Biochemist: What are the two sequences?

Structural biologist: The target is a tetratricopeptide repeat protein from Succinivibrionaceae: MKIKLFLSAAICLSLSNITFANDDLLLCATKIQAELYTEAIPYCEKACNLNDGLGCGVLGELFDEGRGVRQNYQQAKIYYEKACNLNEGLSCSNLGFLYDKGLGLRQDMSVAVSYFEKGCNLNEGISCKNLGISFEYGQGVRQNRTTAKEYYGKACDLGKQECCDAYRKLNEQGY

The starting design is a 63-residue minibinder: MSVNSFKEKVEKKLKSDDNEEIVRFAVDIFEEMKKEKGDDEPITSLDLVTILALAVEKYEKAN

Modelled complex:
């Protein structure tokens, strides 16, 4: 009973050391974990409106996949942009992917590369992988296999095993 | 996503330095999820909030 009362007040007060800095994010997370996606949305929106980039990123993914809402790439883009501006690297990666594939917007590899660069600088391995591919084949940037190898190496260090192989192949070719 | 990068993300979402047990639970769940997904599947924002909710649940059961 007292824990519930303090959790209700924890929007304004610290009850325990387990409270989030953003209680709406915890409510968003709890509903997502329970697969109650439609019920999660108002809490995820409150978190995003309080500039929680993870809350914004969750909303982007819900619209991207049509979970608890009708699928909508334009709405996903709006939330991913906010999340990426709040330095959520996963959302930078997803936004880059929307431009890479032209999903709900005009395809633009130069814009995609810019978002993959930000995601890679935020240590998202998938962004480093996609950036490596872009430099290897000259997609949205001038081709540069030495630079591609460096991005594949970083993606490898971040856990993308296929990029370890790509790094090694380019290294053996003298790049 | 590296374990260290994930750990930092979780620590930033929690209010206090007494969160080490929740962070430990979250890291354990994160590592198990990576094994289940394999190398080809990215960790998503949906995955991250799911891990946070599970870590809090586990902490509440233990305390």
């Amino acid at each position: 009973m007292k824990i519930k009362l303090f959790l209700s007040a924890a929007i304004c007060l610290s009850l325990s050391n387990i409270t989030f800095a953003n209680d709406d994010l915890l409510l968003c997370a709890t509903k997502i974990q329970a697969e109650l996606y439609t019920e999660a949305i108002p809490y995820c929106e409150k978190a995003c409106n309080l500039n929680d980039g993870l809350g914004c990123g969750v909303l982007g993914e819900l619209f991207d996949e049509g979970r608890g809402v009708r699928q909508n790439y334009q709405q996903a883009k709006i939330y991913y942009e906010k999340a990426c501006n709040l330095n959520e690297g996963l959302s930078c990666s997803n936004l880059g992917f929307l431009y890479d594939k032209g999903l709900g917007l005009r395809q633009d590899m130069s814009v995609a590369v810019s978002y993959f660069e930000k995601g890679c600088n935020l240590n998202e391995g998938i962004s480093c992988k996609n950036l490596g591919i872009s430099f290897e084949y000259g997609q949205g940037v001038r081709q540069n296999r030495t630079t591609a190898k460096e991005y594949y190496g970083k993606a490898c260090d971040l856990g993308k095993q296929e990029c370890c192989d790509a790094y090694r192949k380019l290294n053996e070719q003298g790049y | 996503m590296s374990v260290n990068s994930f750990k930092e993300k979780v620590e930033k979402k929690l209010k206090s330095d007494d969160n080490e047990e929740i962070v430990r639970f979250a890291v354990d769940i994160f590592e198990e999820m990576k094994k289940e997904k394999g190398d080809d599947e990215p960790i998503t924002s949906l995955d991250l909030v799911t891990i946070l909710a599970l870590a809090v649940e586990k902490y509440e059961k233990a305390n």

All structures and binding effects here come from computer prediction, not from experiments.

Biochemist: Where does the binder sit?

Structural biologist: Its third helix lies against target helices bearing Ala29, Ile32, Gln33, Leu54, Val58 and Glu61. Its first helix and the following loop meet the target's Thr19 to Ala21, Asp52 and Glu88.

Biochemist: What happens with Leu46 to Tyr plus Tyr59 to Phe?

Structural biologist: The mutant ranks far worse. In the third helix, Leu46 packs against the target's Ile32, Glu61, Leu62 and Arg67. Tyrosine adds hydrogen bonds, including to Glu65, but loses Ile32, while Phe59 picks up target Ile18. The ring may fit poorly, though either substitution could be responsible.

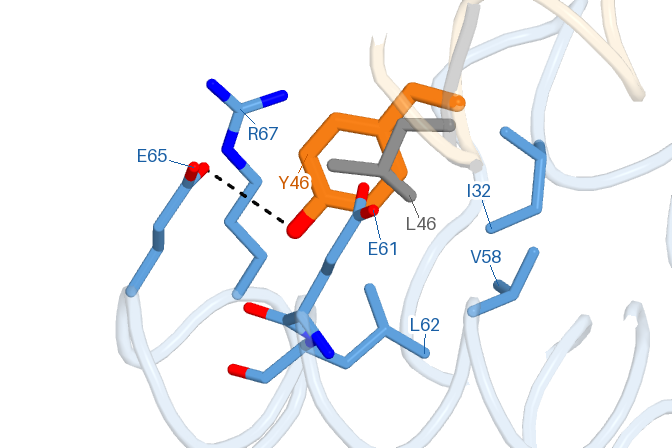
Leu46 to Tyr near Ile32, Glu61 and Glu65, with the old side chain gray, the new one orange and target residues blue. The close-ups each come from a single predicted structure, whose polar contacts are dashed; the discussion ignores those that don't recur across predictions.

Biochemist: And Leu46 to Glu alone?

Structural biologist: Predicted binding is much weaker, and no reliable pose emerges. A carboxylate is plausibly unwelcome between the target's nonpolar Ile32 and Leu62 and its acidic Glu61.

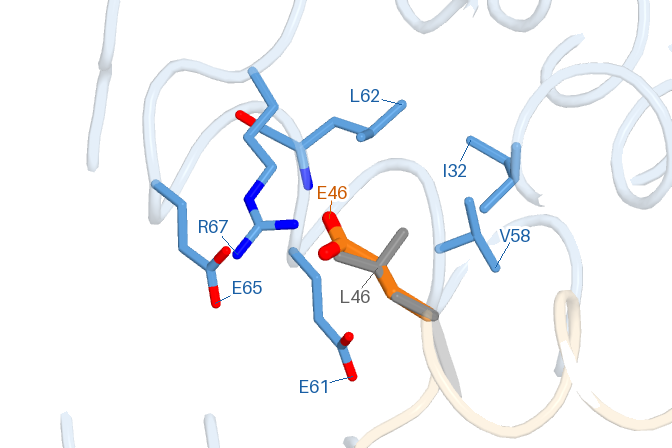
Leu46 to Glu, laid onto the earlier design's pose, near target Ile32, Glu61 and Leu62.

Biochemist: What about Lys15 to Phe with Ile22 to Leu?

Structural biologist: The modelled interface deteriorates sharply. Loop residue Lys15 pairs its backbone with target Thr19 and rests against Phe20 and Ala21; phenylalanine keeps only Phe20. Leu22, in the second helix, gains target Ile18. The binder's Lys13 also loses its bonds to target Ala21 and Asp52, which may be the greater cost.

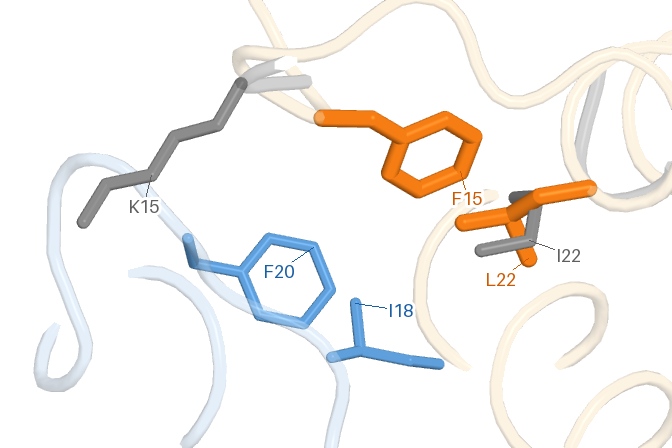
Lys15 to Phe and Ile22 to Leu near target Ile18 and Phe20, with the old binder laid onto the new pose.

Biochemist: How does Lys15 to Tyr with Leu52 to Tyr fare?

Structural biologist: It ranks about level with the parent sequence. Tyr15 has no lasting target contact, Tyr52 in the third helix trades target Phe20 for Leu25 and Leu26, and the binder's Ser45 gains a hydrogen bond to Glu88. Either Lys15 is dispensable or the gains offset its loss.

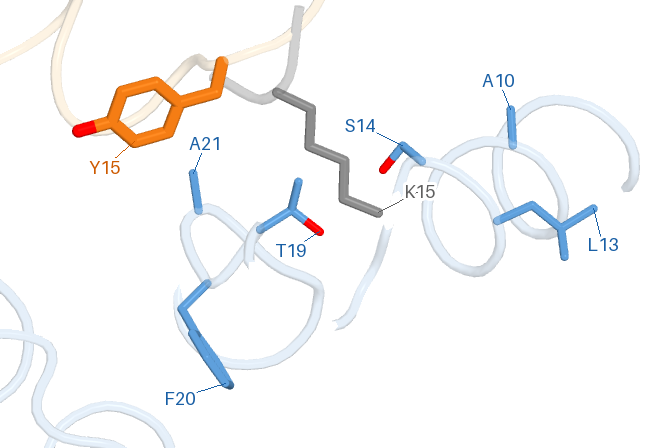
Lys15 to Tyr near target Thr19, Phe20 and Ala21.

Biochemist: What does Lys9 to Arg do?

Structural biologist: It is predicted to diminish binding greatly. Lys9, in the first helix, forms a salt bridge with target Glu88. Arginine keeps that and adds Glu124, so the contacts don't explain the drop.

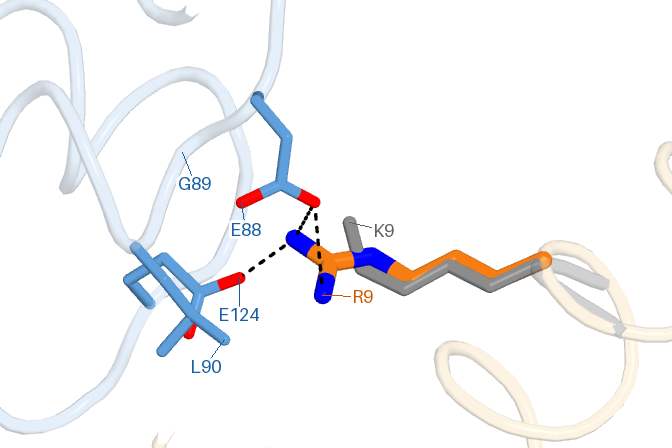
Lys9 to Arg near target Glu88 and Glu124.

Biochemist: And Ser45 to Asn?

Structural biologist: The modelled interface improves. At the start of the third helix, serine hydrogen-bonds to target Glu61. Asparagine preserves this, adds bonds to Glu88 and Ser91, and touches the target's Leu54 and Leu90, although binder Leu48 leaves Leu90. The amide probably bridges polar groups that serine is too short to span. This mutant becomes the parent sequence.

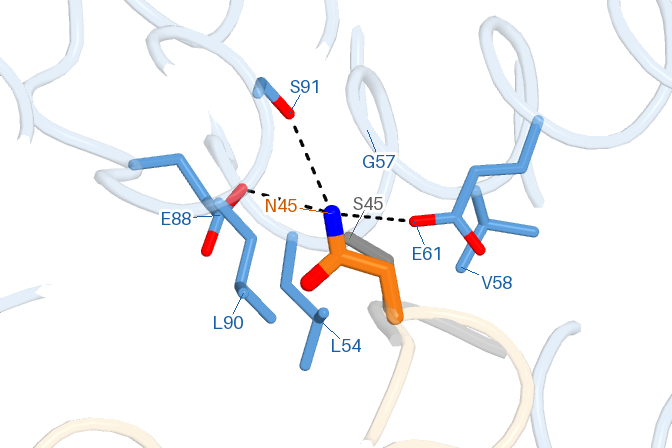
Ser45 to Asn near target Glu61, Glu88 and Ser91.

Biochemist: What about Leu46 to Ala?

Structural biologist: That mutant is far less likely to bind, by the model. The backbone hydrogen bond to target Glu61 survives, but the packing against Ile32, Leu62 and Arg67 disappears. Contacts also shift elsewhere, but the likeliest cause is that a methyl group cannot fill leucine's space.

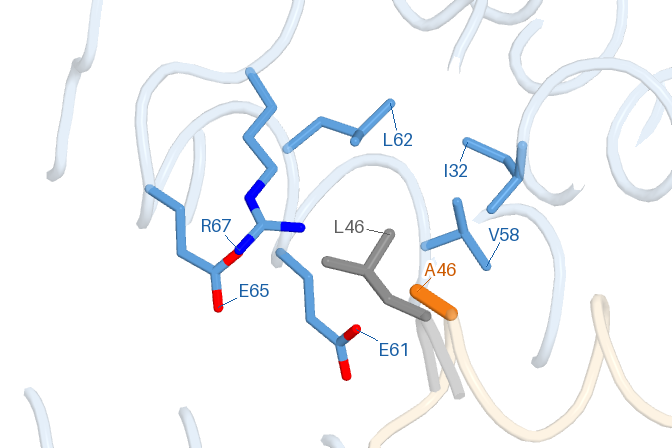
Leu46 to Ala near target Ile32, Leu62 and Arg67.

Biochemist: And Ile43 to Thr?

Structural biologist: The ranking is essentially unchanged. Both side chains only graze target Leu90 from a binder loop, so polarity there seems to matter little.

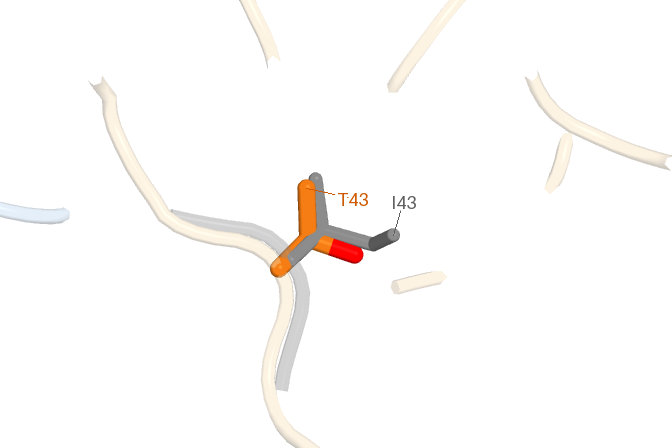
Ile43 to Thr, with no target residue close enough to be drawn.

Biochemist: What comes of Asp18 to Glu with Asn45 to Gln?

Structural biologist: Predicted binding is far weaker. Loop residue 18 leaves target Thr19 and just brushes Asn17. Gln45 still bonds to the target's Glu88 and Ser91 and adds Asn94, but loses its side-chain bond to Glu61, which binder Thr44 now engages. Glutamine may be too long, though the two substitutions can't be separated.

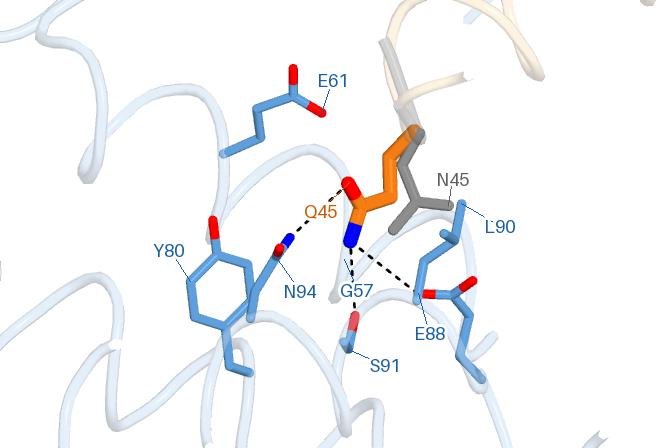
Asn45 to Gln near target Glu61, Glu88, Ser91 and Asn94.

Biochemist: How about Ser2 to Thr with Ser5 to Asp?

Structural biologist: Together they are predicted to boost binding. Near the binder's N-terminus, Thr2 packs against target Asn123, replacing serine's backbone bond to Leu158. Asp5 hydrogen-bonds to Asn123, which Ser5 only skimmed. Binder Met1 leaves Leu90 and bonds through its backbone to Asn123 and Glu124, while Lys9 loses a salt bridge to Glu124. The terminus may be better seated, but neither substitution can take sole credit. Both join the parent sequence.

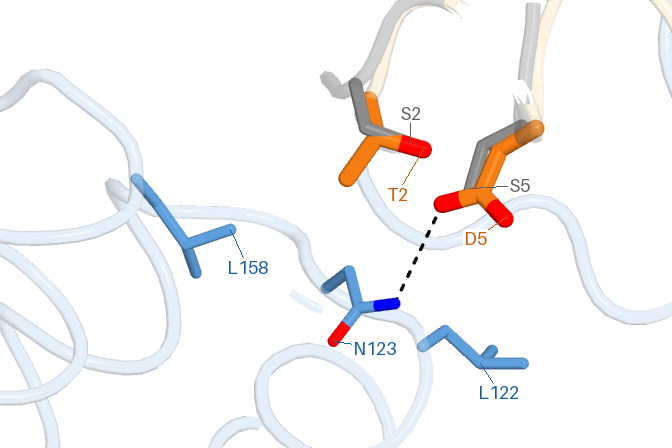
Ser2 to Thr and Ser5 to Asp near target Asn123 and Leu158, with the old binder laid onto the new pose.

Biochemist: What does Glu60 to Leu do?

Structural biologist: Predicted binding holds steady. Late in the third helix, the residue swaps target Leu13 for Ile18, apparently an even trade.

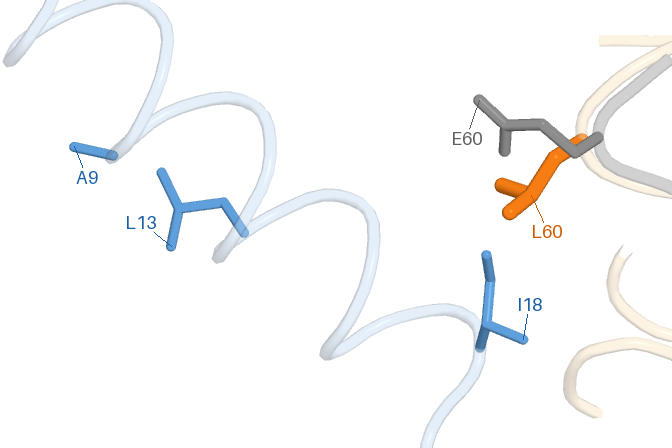
Glu60 to Leu near target Leu13 and Ile18.

Biochemist: And Leu46 to Gln?

Structural biologist: It ranks far worse, with no dependable pose from which to read contacts. Glutamine is uncharged and near leucine in size, which suggests that the patch around target Ile32 and Leu62 needs nonpolar character as well as bulk.

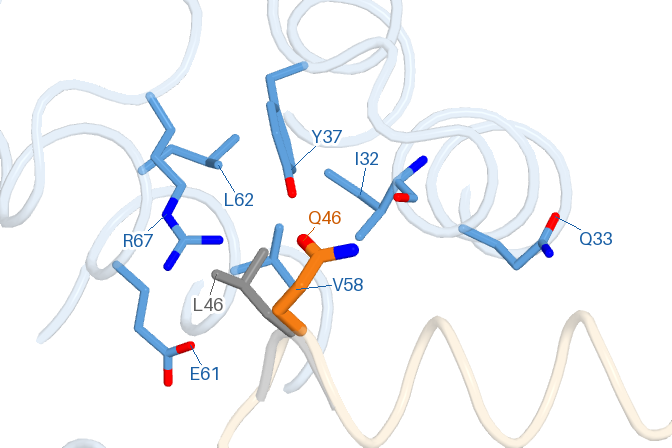
Leu46 to Gln, laid onto the earlier design's pose, near target Ile32, Glu61 and Leu62.

Biochemist: What about Lys13 to Leu with Asp39 to Thr?

Structural biologist: The modelled interface deteriorates. Leucine keeps the backbone bond to target Ala21 and the packing on Leu25, but loses the target's Leu54 and the Asp52 salt bridge. Loop residue Thr39 retains its backbone bond to target Lys160 but drops Gln161. The missing charge pair is a plausible cause, though it isn't isolated.

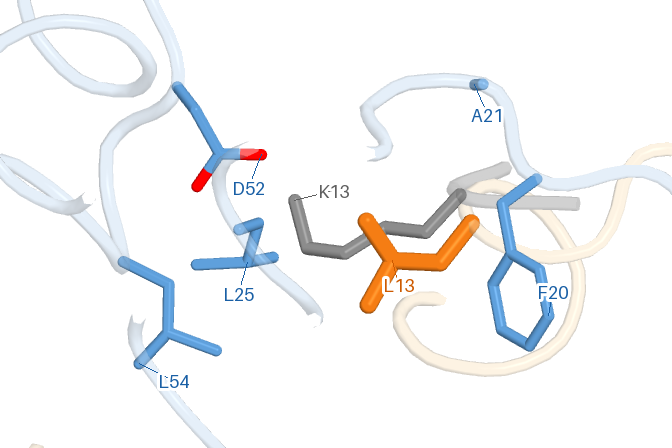
Lys13 to Leu near target Ala21, Leu25, Asp52 and Leu54.

Biochemist: And Asp5 to Asn with Asp40 to Glu?

Structural biologist: The mutant ranks about the same. Asn5 loses the hydrogen bond to target Asn123, and the binder's Met1 and Thr2 let go too. Thr2 finds target Leu158, Lys9 regains Glu124, and loop residue 40 moves clear of the like-charged target Glu162. The Asn123 contacts therefore look replaceable.

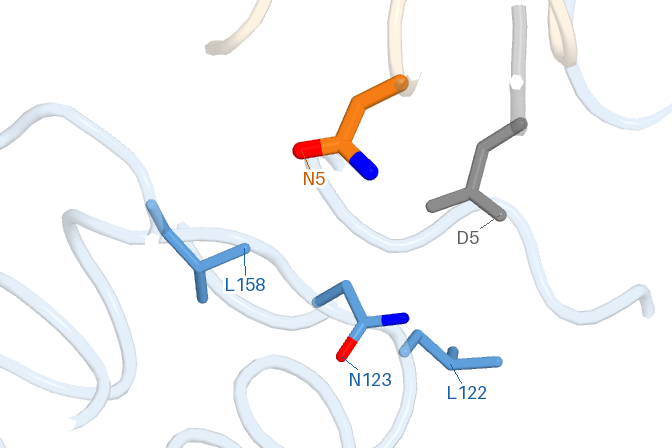
Asp5 to Asn near target Leu122, Asn123 and Leu158.

Biochemist: What does Asp40 to Glu do by itself?

Structural biologist: It makes no real difference to predicted binding. Here glutamate stays near target Glu162, as aspartate does, so any repulsion presumably persists.

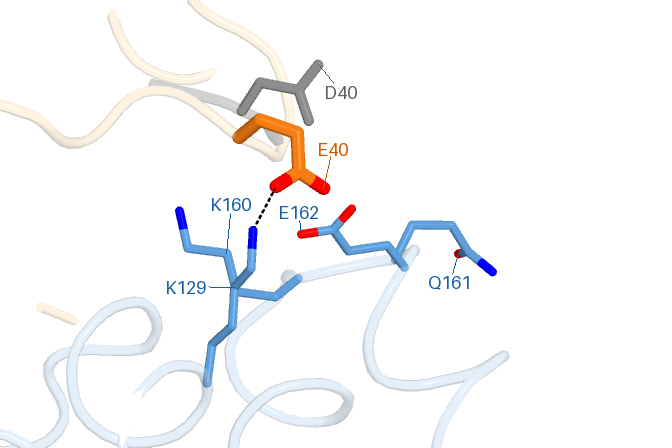
Asp40 to Glu near target Lys160, Gln161 and Glu162.

Biochemist: And Ala53 to Gly?

Structural biologist: Predicted binding is weaker. Midway along the third helix, alanine nestles against the target's Ala29, Thr30 and Gln33, which glycine scarcely reaches. Binder Glu57 gains a bond to Gln33, while the N-terminus releases Asn123. Losing the methyl probably leaves a gap, and glycine may also loosen the helix.

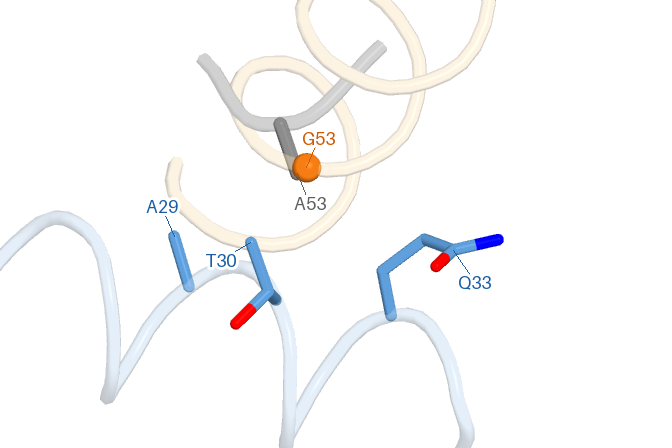
Ala53 to Gly near target Ala29, Thr30 and Gln33.

Biochemist: How does Asp40 to Glu fare with Thr50 to Ser?

Structural biologist: The modelled interface is neither better nor worse. Glu40 has no persistent target contact, and in the third helix Ser50 rests on target Gln33 as threonine does, so that methyl seems unnecessary.

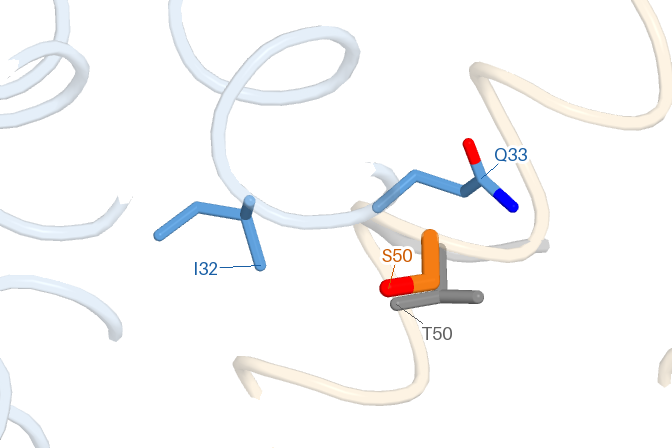
Thr50 to Ser near target Ile32 and Gln33.

Biochemist: What about Lys15 to Gly?

Structural biologist: It is about as likely to bind, by the model. Glycine gives up the backbone bond to target Thr19 and the packing on Phe20 and Ala21. Those contacts evidently contribute little, despite looking substantial.

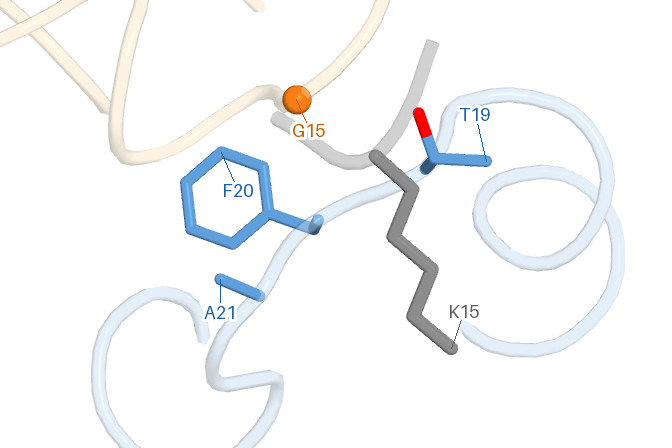
Lys15 to Gly near target Thr19, Phe20 and Ala21.

Biochemist: And Thr50 to Ser with Glu60 to Leu?

Structural biologist: The ranking hardly moves. Ser50 keeps target Gln33, and Leu60 again exchanges target Leu13 for Ile18, consistent with both positions being tolerant.

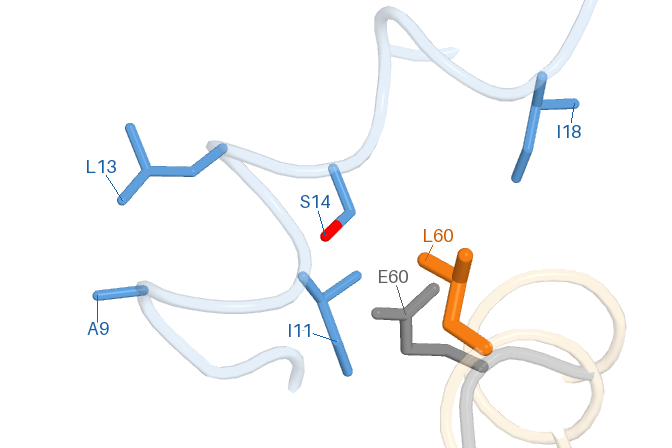
Glu60 to Leu near target Leu13 and Ile18.

Biochemist: Which design is best overall?

Structural biologist: The one carrying Ser2 to Thr, Ser5 to Asp and Ser45 to Asn. It ranks far better than the start, with a confidently predicted interface: MTVNDFKEKVEKKLKSDDNEEIVRFAVDIFEEMKKEKGDDEPITNLDLVTILALAVEKYEKAN

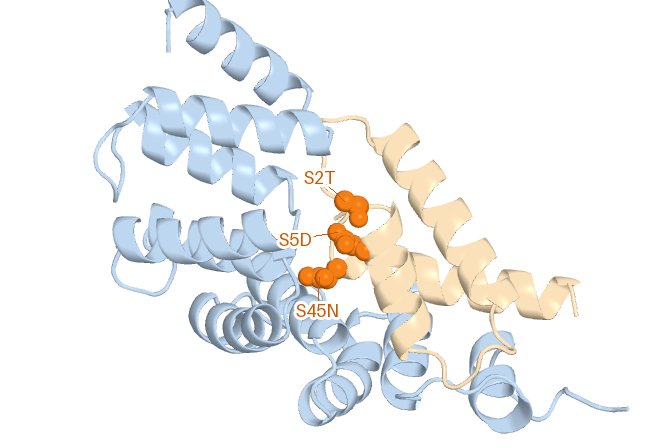
The whole final complex, with the target pale blue, the binder pale orange and side chains that differ from the start as orange spheres.

Biochemist: So what does this target want from a binder?

Structural biologist: The predictions favor a helix with leucine at 46, against the target's Ile32 and Leu62, and alanine at 53, against Ala29, Thr30 and Gln33. At 45 they favor asparagine, hydrogen-bonding to target Glu61 and Ser91. They support keeping Lys9 opposite target Glu88 and, less certainly, Lys13 opposite Asp52. Thr2 and Asp5 are favored as a pair, though their particular contacts seem replaceable. Binder positions 15, 40, 43, 50 and 60 tolerate some change.

The predictions argue against polar, charged or tiny side chains at 46, glycine at 53 and arginine at 9. Tyrosine at 46, glutamine at 45 and phenylalanine at 15 are suspect, but each appears only alongside another substitution.